# Nanobody mutations against an Aureispira N-acetylglutamate synthase

Target, N-acetylglutamate synthase from an unclassified Aureispira (possibly a single domain): MTEINYNNKIFKVIVNHDNGAVTSGTTFYYRQRGNVVWGTYEGGGIEIGTITGKVLENGKLNFNYQHVTEAGELMTGFCESTPEIRSNGRIRLFEKWRWTCGDHSEGMSIIEEVVAMG

Starting nanobody, numbered sequentially along the chain: EVQLVESGGGQVETGGSLRLSCQASGSVDEIALSAWFRQRPGKEREFVATILSSSDSTTYGSSVKGRFTISRDNAKSTVYLQMNSLKPEDTAVYYCYAFMDTGESWGQGTQVTVSS

This is the structural model for those sequences.
Amino acid sequence: MTEINYNNKIFKVIVNHDNGAVTSGTTFYYRQRGNVVWGTYEGGGIEIGTITGKVLENGKLNFNYQHVTEAGELMTGFCESTPEIRSNGRIRLFEKWRWTCGDHSEGMSIIEEVVAMG
Amino acid sequence: EVQLVESGGGQVETGGSLRLSCQASGSVDEIALSAWFRQRPGKEREFVATILSSSDSTTYGSSVKGRFTISRDNAKSTVYLQMNSLKPEDTAVYYCYAFMDTGESWGQGTQVTVSS
Repeated sequence: MTEINYNNKIFKVIVNHDNGAVTSGTTFYYRQRGNVVWGTYEGGGIEIGTITGKVLENGKLNFNYQHVTEAGELMTGFCESTPEIRSNGRIRLFEKWRWTCGDHSEGMSIIEEVVAMG
Repeated sequence: EVQLVESGGGQVETGGSLRLSCQASGSVDEIALSAWFRQRPGKEREFVATILSSSDSTTYGSSVKGRFTISRDNAKSTVYLQMNSLKPEDTAVYYCYAFMDTGESWGQGTQVTVSS
């Protein structure tokens, strides 16, 4: 049932709907051990970010995230991700997130697995 | 390409209900996610609800969860938003949205006004 493997996966932003800091230039590096997921992200205005969270049934994710922007601001949030496996086998994540800092606004984004080859 | 047409908006009293409809046409089989967004007066557009084509998995904004329900009728290529227990702060233009591999589509919006 929960056969999705997030370990060593790289994601890029495809869609972002809000005032969020992440953009098409942001890259996400995921790791996983059992039902624990963690990772880092950077680029697109983000100096460095981290996520830590849990893998739930059907591969859904709940995680906290935090980052420092290139302007030096510390931002924090919470995200719920729902996976879809594309026909080519790559993972697409539909993300609902909420800032836990500032105005506590919410948004959605879509990120997709990329192949890191070159 | 996908085109989206919303209907069902209007005026309703606090505590009332409305159902919005969004009929899709064109390459509707390409839709991976359907959603409703809204823009409240003086605010930026915000998501309200999403539904995935592949699994019918849904998500909701925190201000509407428990009161609004997104659903889909594939035979009619239509996505619905059932809005119950409406409040004045739900007053907004509601937009239908679709995401496909080839891009995004937006409806023109339908006004919902909730009076005290």

All structures and binding outcomes described here were computed, and none was measured in an assay.

## 1. S57D and E104T

The S57D/E104T mutant's predicted affinity sank far below that of the incumbent, the best design so far and here the starting nanobody. The binder's S57, in CDR2, had only grazed target K60 and T82, while E104, in CDR3, had packed against target V15 and hydrogen-bonded to H17. The mutant could not be placed reliably on the target. Threonine may have been too short to reach H17, but the new charge at position 57 could also have contributed. Neither mutation was kept.

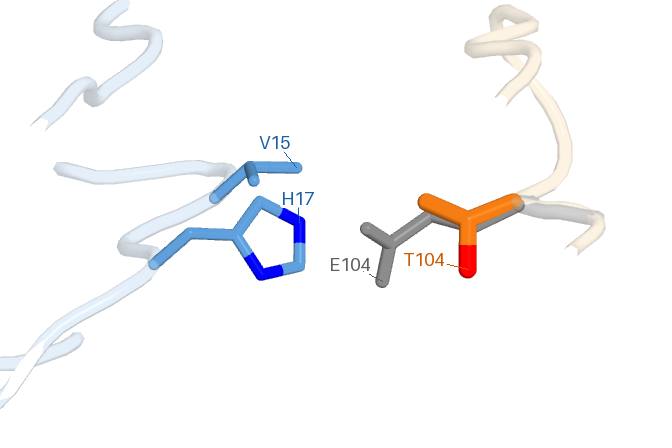
E104T beside target V15 and H17, with the mutant laid onto the earlier pose, the old side chain in gray, the new one in orange and target residues in blue. Throughout, dashed lines are the polar contacts of just the one model drawn; the text follows the consensus of the predictions, so the two can differ.

## 2. T50R and S54V

Following T50R and S54V, both in CDR2, the target was predicted to be bound far worse than by the incumbent. T50 had made slight contact with target M108, and S54 had hydrogen-bonded to target E84. No dependable pose emerged. Arginine brought a long, charged side chain toward a nonpolar methionine, and valine removed the hydroxyl available to E84. Either could have accounted for the loss, and both were dropped.

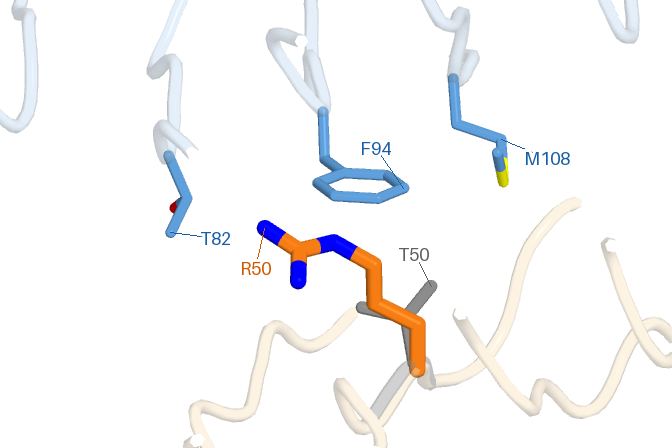
T50R with target T82, F94 and M108, the mutant laid onto the earlier pose.

## 3. Y97S

As for Y97S, the binder ended up binding far worse in the prediction. Y97, in CDR3, had both packed against target H17 and hydrogen-bonded to it, and the serine mutant had no well-defined placement. Serine retained a hydroxyl but lacked the ring that held it out toward the histidine, so it probably could supply neither interaction. Tyrosine stayed.

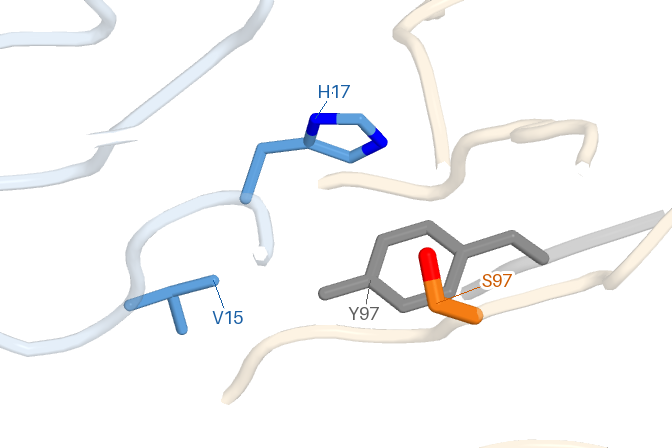
Y97S next to target V15 and H17.

## 4. L52V

With L52V, the binder was predicted to outperform the incumbent. L52, in CDR2, had rested on target T82 and F94, whereas the shorter valine kept only F94. Elsewhere, the binder's T59 gained packing against target K96, while F47 lost contact with target M108 and Y60 lost its backbone hydrogen bond to K96.

These exchanges did not by themselves explain the improvement. A smaller hydrophobic side chain may have let CDR2 settle more comfortably against the target's strands. The L52V mutant became the incumbent.

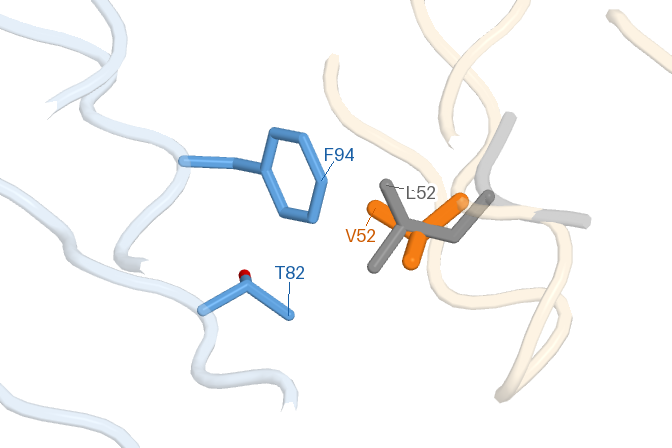
L52V with target T82 and F94.

## 5. V52F and E104K

When the binder underwent V52F and E104K, its complex with the target was expected to form far less readily. V52 had packed on target F94, and E104 had engaged target V15 and H17; the mutant's position on the target was uncertain. Phenylalanine added bulk where a smaller residue had just helped, and lysine reversed the charge at 104 and removed a hydrogen-bond acceptor. Their effects could not be separated, and the incumbent stood.

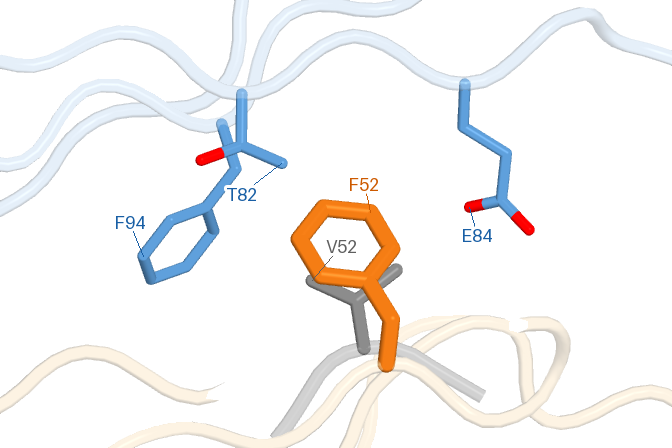
V52F near target T82, E84 and F94.

## 6. F99P

What F99P produced was much weaker predicted binding. F99, in CDR3, had lain against target I14, V15, R92 and I110, a surface of branched hydrocarbon side chains and an arginine that suited a broad, flat ring. The proline mutant gave no trustworthy pose. It probably left much of that surface uncovered and may also have constrained the CDR3 backbone. F99 was retained.

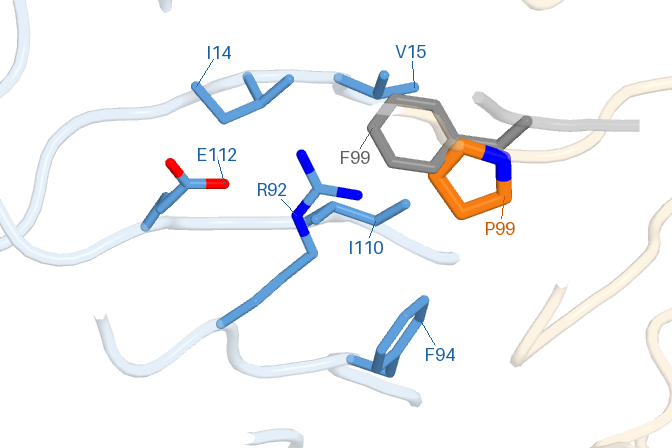
F99P among target I14, V15, R92, F94, I110 and E112.

## 7. T50P and Y97W

The computed affinity of the T50P/Y97W mutant fell far below the incumbent's. T50 had only brushed target M108, while Y97 had supplied packing and a hydrogen bond to target H17. No reliable complex was obtained. Tryptophan was aromatic, but it was larger and lacked tyrosine's hydroxyl, and proline could have distorted the strand leading into the CDR2 loop. The pair was discarded without showing which mattered more.

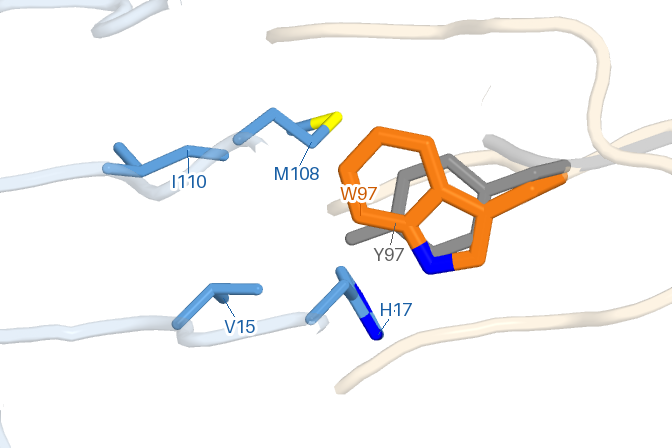
Y97W with target V15, H17, M108 and I110, the mutant laid onto the earlier pose.

## 8. F99L

After F99L, the target was expected to be held far more weakly than by the incumbent. The packing of F99 against target I14, V15, R92 and I110 gave way to an uncertain placement. Leucine preserved hydrophobicity without proline's backbone restriction, so the result suggested that the size and flatness of the ring mattered too. The mutation was not kept.

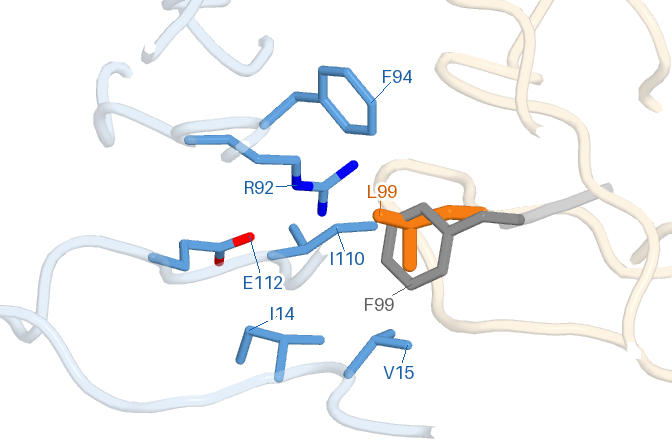
F99L among target I14, V15, R92, F94, I110 and E112.

## 9. E104D

E104D left the binder with worse predicted binding. Glutamate had packed on target V15 and hydrogen-bonded to H17, whereas aspartate only skimmed both. The charge was unchanged and the side chain was one methylene shorter, which pointed to reach as the likely requirement. This also fitted the earlier loss with threonine, although that mutant had carried a second mutation. E104 stayed.

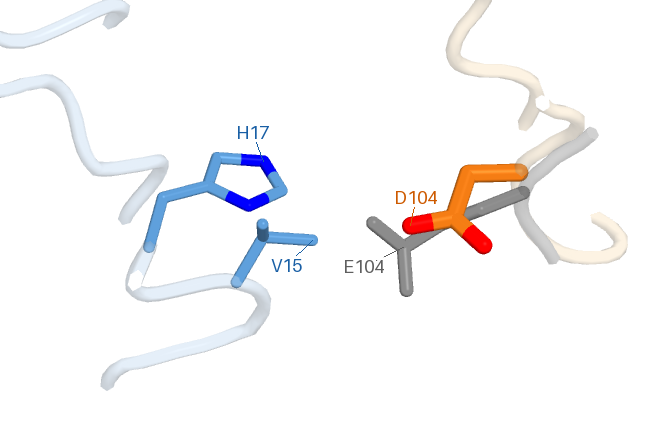
E104D beside target V15 and H17.

## 10. D101Y

Carrying D101Y, the binder underperformed the incumbent by a wide margin in the prediction. D101, in CDR3, had formed salt bridges with target R86 and R92, despite lying near the like-charged E112. The tyrosine mutant found no convincing pose. Removing the carboxylate should have relieved any repulsion from E112, but the lost attraction to the arginines, perhaps together with the added bulk, apparently outweighed that. Aspartate was retained.

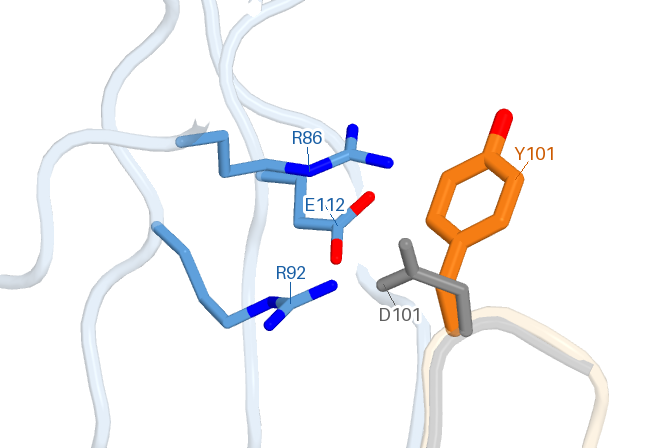
D101Y with target R86, R92 and E112, the mutant laid onto the earlier pose.

## 11. T102S

With T102S, the complex was predicted to form about as readily as before. Neither threonine nor serine at this CDR3 position made a persistent contact with the target. Losing a methyl group away from the binding surface plausibly changed little, and the incumbent kept T102.

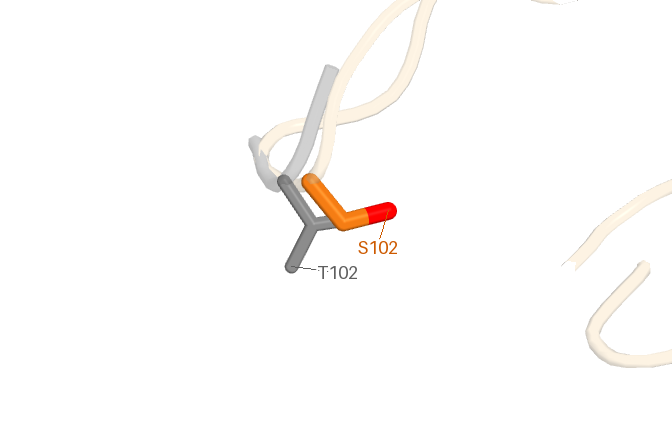
T102S, with no target residue close enough to be drawn.

## 12. S54T and D101G

S54T and D101G together produced far weaker modelled binding. In the incumbent, S54 had packed against target E84, and D101 had paired with target R86 and R92. The mutant could not be positioned with confidence. Glycine, like tyrosine before it, removed the negative charge, consistent with a need for the salt bridges. However, added loop flexibility or threonine's extra methyl at 54 could also have hurt. Both mutations were dropped.

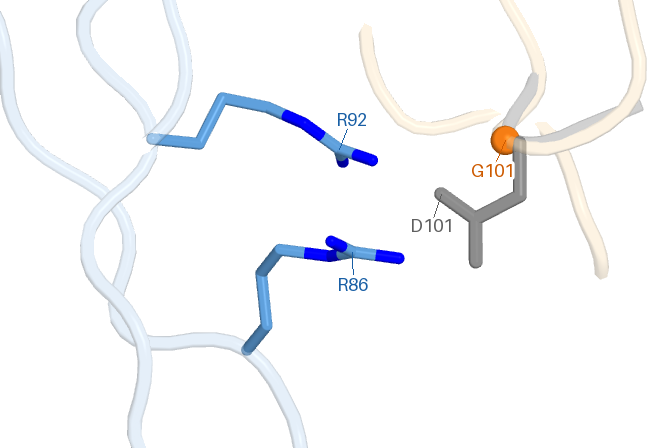
D101G with target R86 and R92, the mutant laid onto the earlier pose.

## 13. F99I

The F99I mutant's expected affinity dropped well below the incumbent's, by a large margin. Where F99 had covered target I14, V15, R92 and I110, isoleucine yielded no settled pose. Proline, leucine and isoleucine had now each been tried alone with the same result, supporting the inference that a smaller aliphatic side chain could not replace the aromatic ring. F99 remained.

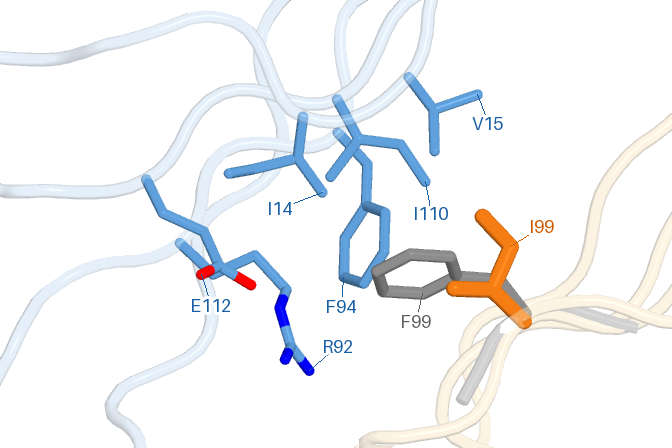
F99I among target I14, V15, R92, F94, I110 and E112, the mutant laid onto the earlier pose.

## 14. Y97H and E104N

Following Y97H and E104N, the target was predicted to be bound far less well than by the incumbent. Both original residues had hydrogen-bonded to target H17, with Y97 also packing on it and E104 on target V15. The mutant's pose was unreliable. Histidine and asparagine could still form hydrogen bonds in principle, but each was shorter than the residue it replaced and may have fallen short of H17. Their separate costs were unknown, and neither was kept.

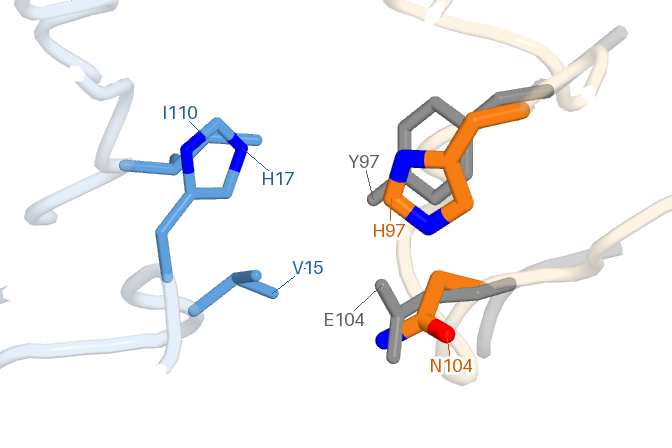
Y97H and E104N with target V15, H17 and I110.

## 15. L33M and T50F

As for L33M and T50F, the binder ended up with better predicted binding. L33, in CDR1, had packed on target F94; methionine kept that contact and also reached M108. T50 had scarcely met target M108, whereas phenylalanine packed against T82, F94 and M108. The binder's framework F47 also regained M108, and S62 gained a hydrogen bond to target K96.

A flexible methionine and an aromatic ring probably filled space over this largely nonpolar patch. That reading fitted the earlier losses with arginine and proline at 50, though position 50 was never changed alone and neither mutation here could take sole credit. Both were carried forward, alongside L52V, in the new incumbent.

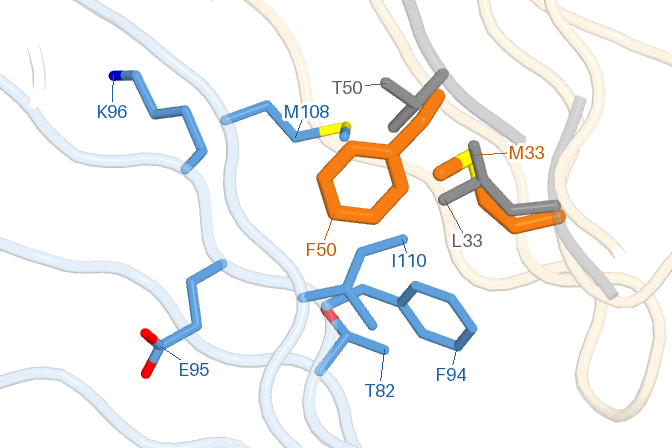
T50F and L33M with target T82, F94, E95, K96, M108 and I110.

## 16. V52Y

With V52Y, the binder was predicted to underperform the incumbent severely. Valine had by now been packing on both target T82 and F94, and tyrosine touched the same residues. The cost appeared among its neighbors: the binder's M33 and F47 lost target M108, and F50 lost target F94, although Y60 recovered its backbone hydrogen bond to target K96.

The larger ring probably crowded the surrounding side chains off the patch. This agreed with valine's advantage over leucine and with the loss in the mutant containing V52F. Valine stayed.

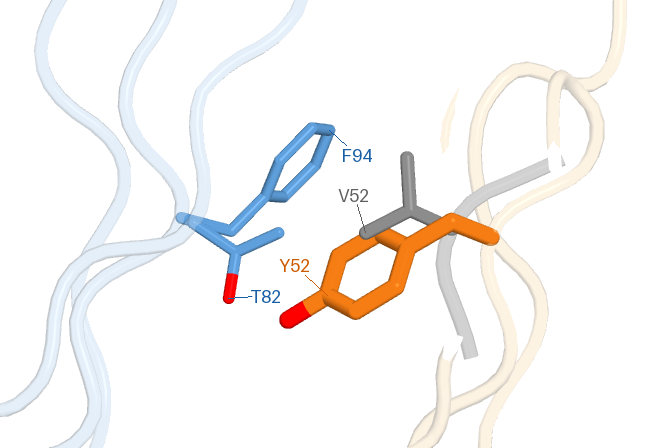
V52Y with target T82 and F94.

## The best design

The best design combined L33M, T50F and L52V. It was predicted to bind far better than the starting nanobody, with a confidently modelled interface.

Final sequence: EVQLVESGGGQVETGGSLRLSCQASGSVDEIAMSAWFRQRPGKEREFVAFIVSSSDSTTYGSSVKGRFTISRDNAKSTVYLQMNSLKPEDTAVYYCYAFMDTGESWGQGTQVTVSS

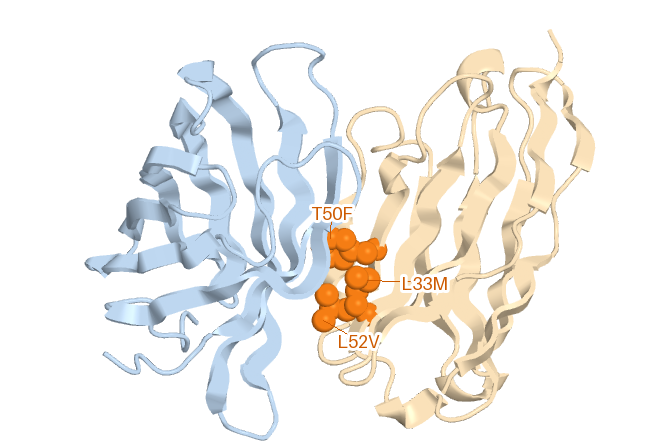
The whole final complex, with the target in pale blue, the binder in pale orange and the side chains that differ from the start as orange spheres.

## What the predictions favored

Over target T82, F94 and M108, the predictions favored close hydrophobic packing: a flexible methionine at binder position 33, an aromatic ring at 50 and a small, branched valine at 52. Bulk appeared useful at 50 and harmful at 52. Framework F37 and F47 also covered M108. Nearby, binder S57 hydrogen-bonded to target K60, T59 packed on K96, and S62 hydrogen-bonded to K96 and E106, though none of these binder positions was tested alone.

In CDR3, the predictions favored the original contacting residues. Target H17 was served by tyrosine at 97 and a full-length glutamate at 104, with framework F37 and W106 packing alongside. Position 99 appeared to need phenylalanine's ring, which in the final model covered target I14, V15, R92, F94 and I110. Position 101 favored aspartate, whose salt bridge to target R92 persisted despite the nearby E112.

The changes to avoid, on these predictions, were shortening the side chains that reached H17, making position 99 aliphatic, removing the charge at 101 and placing a large ring at 52.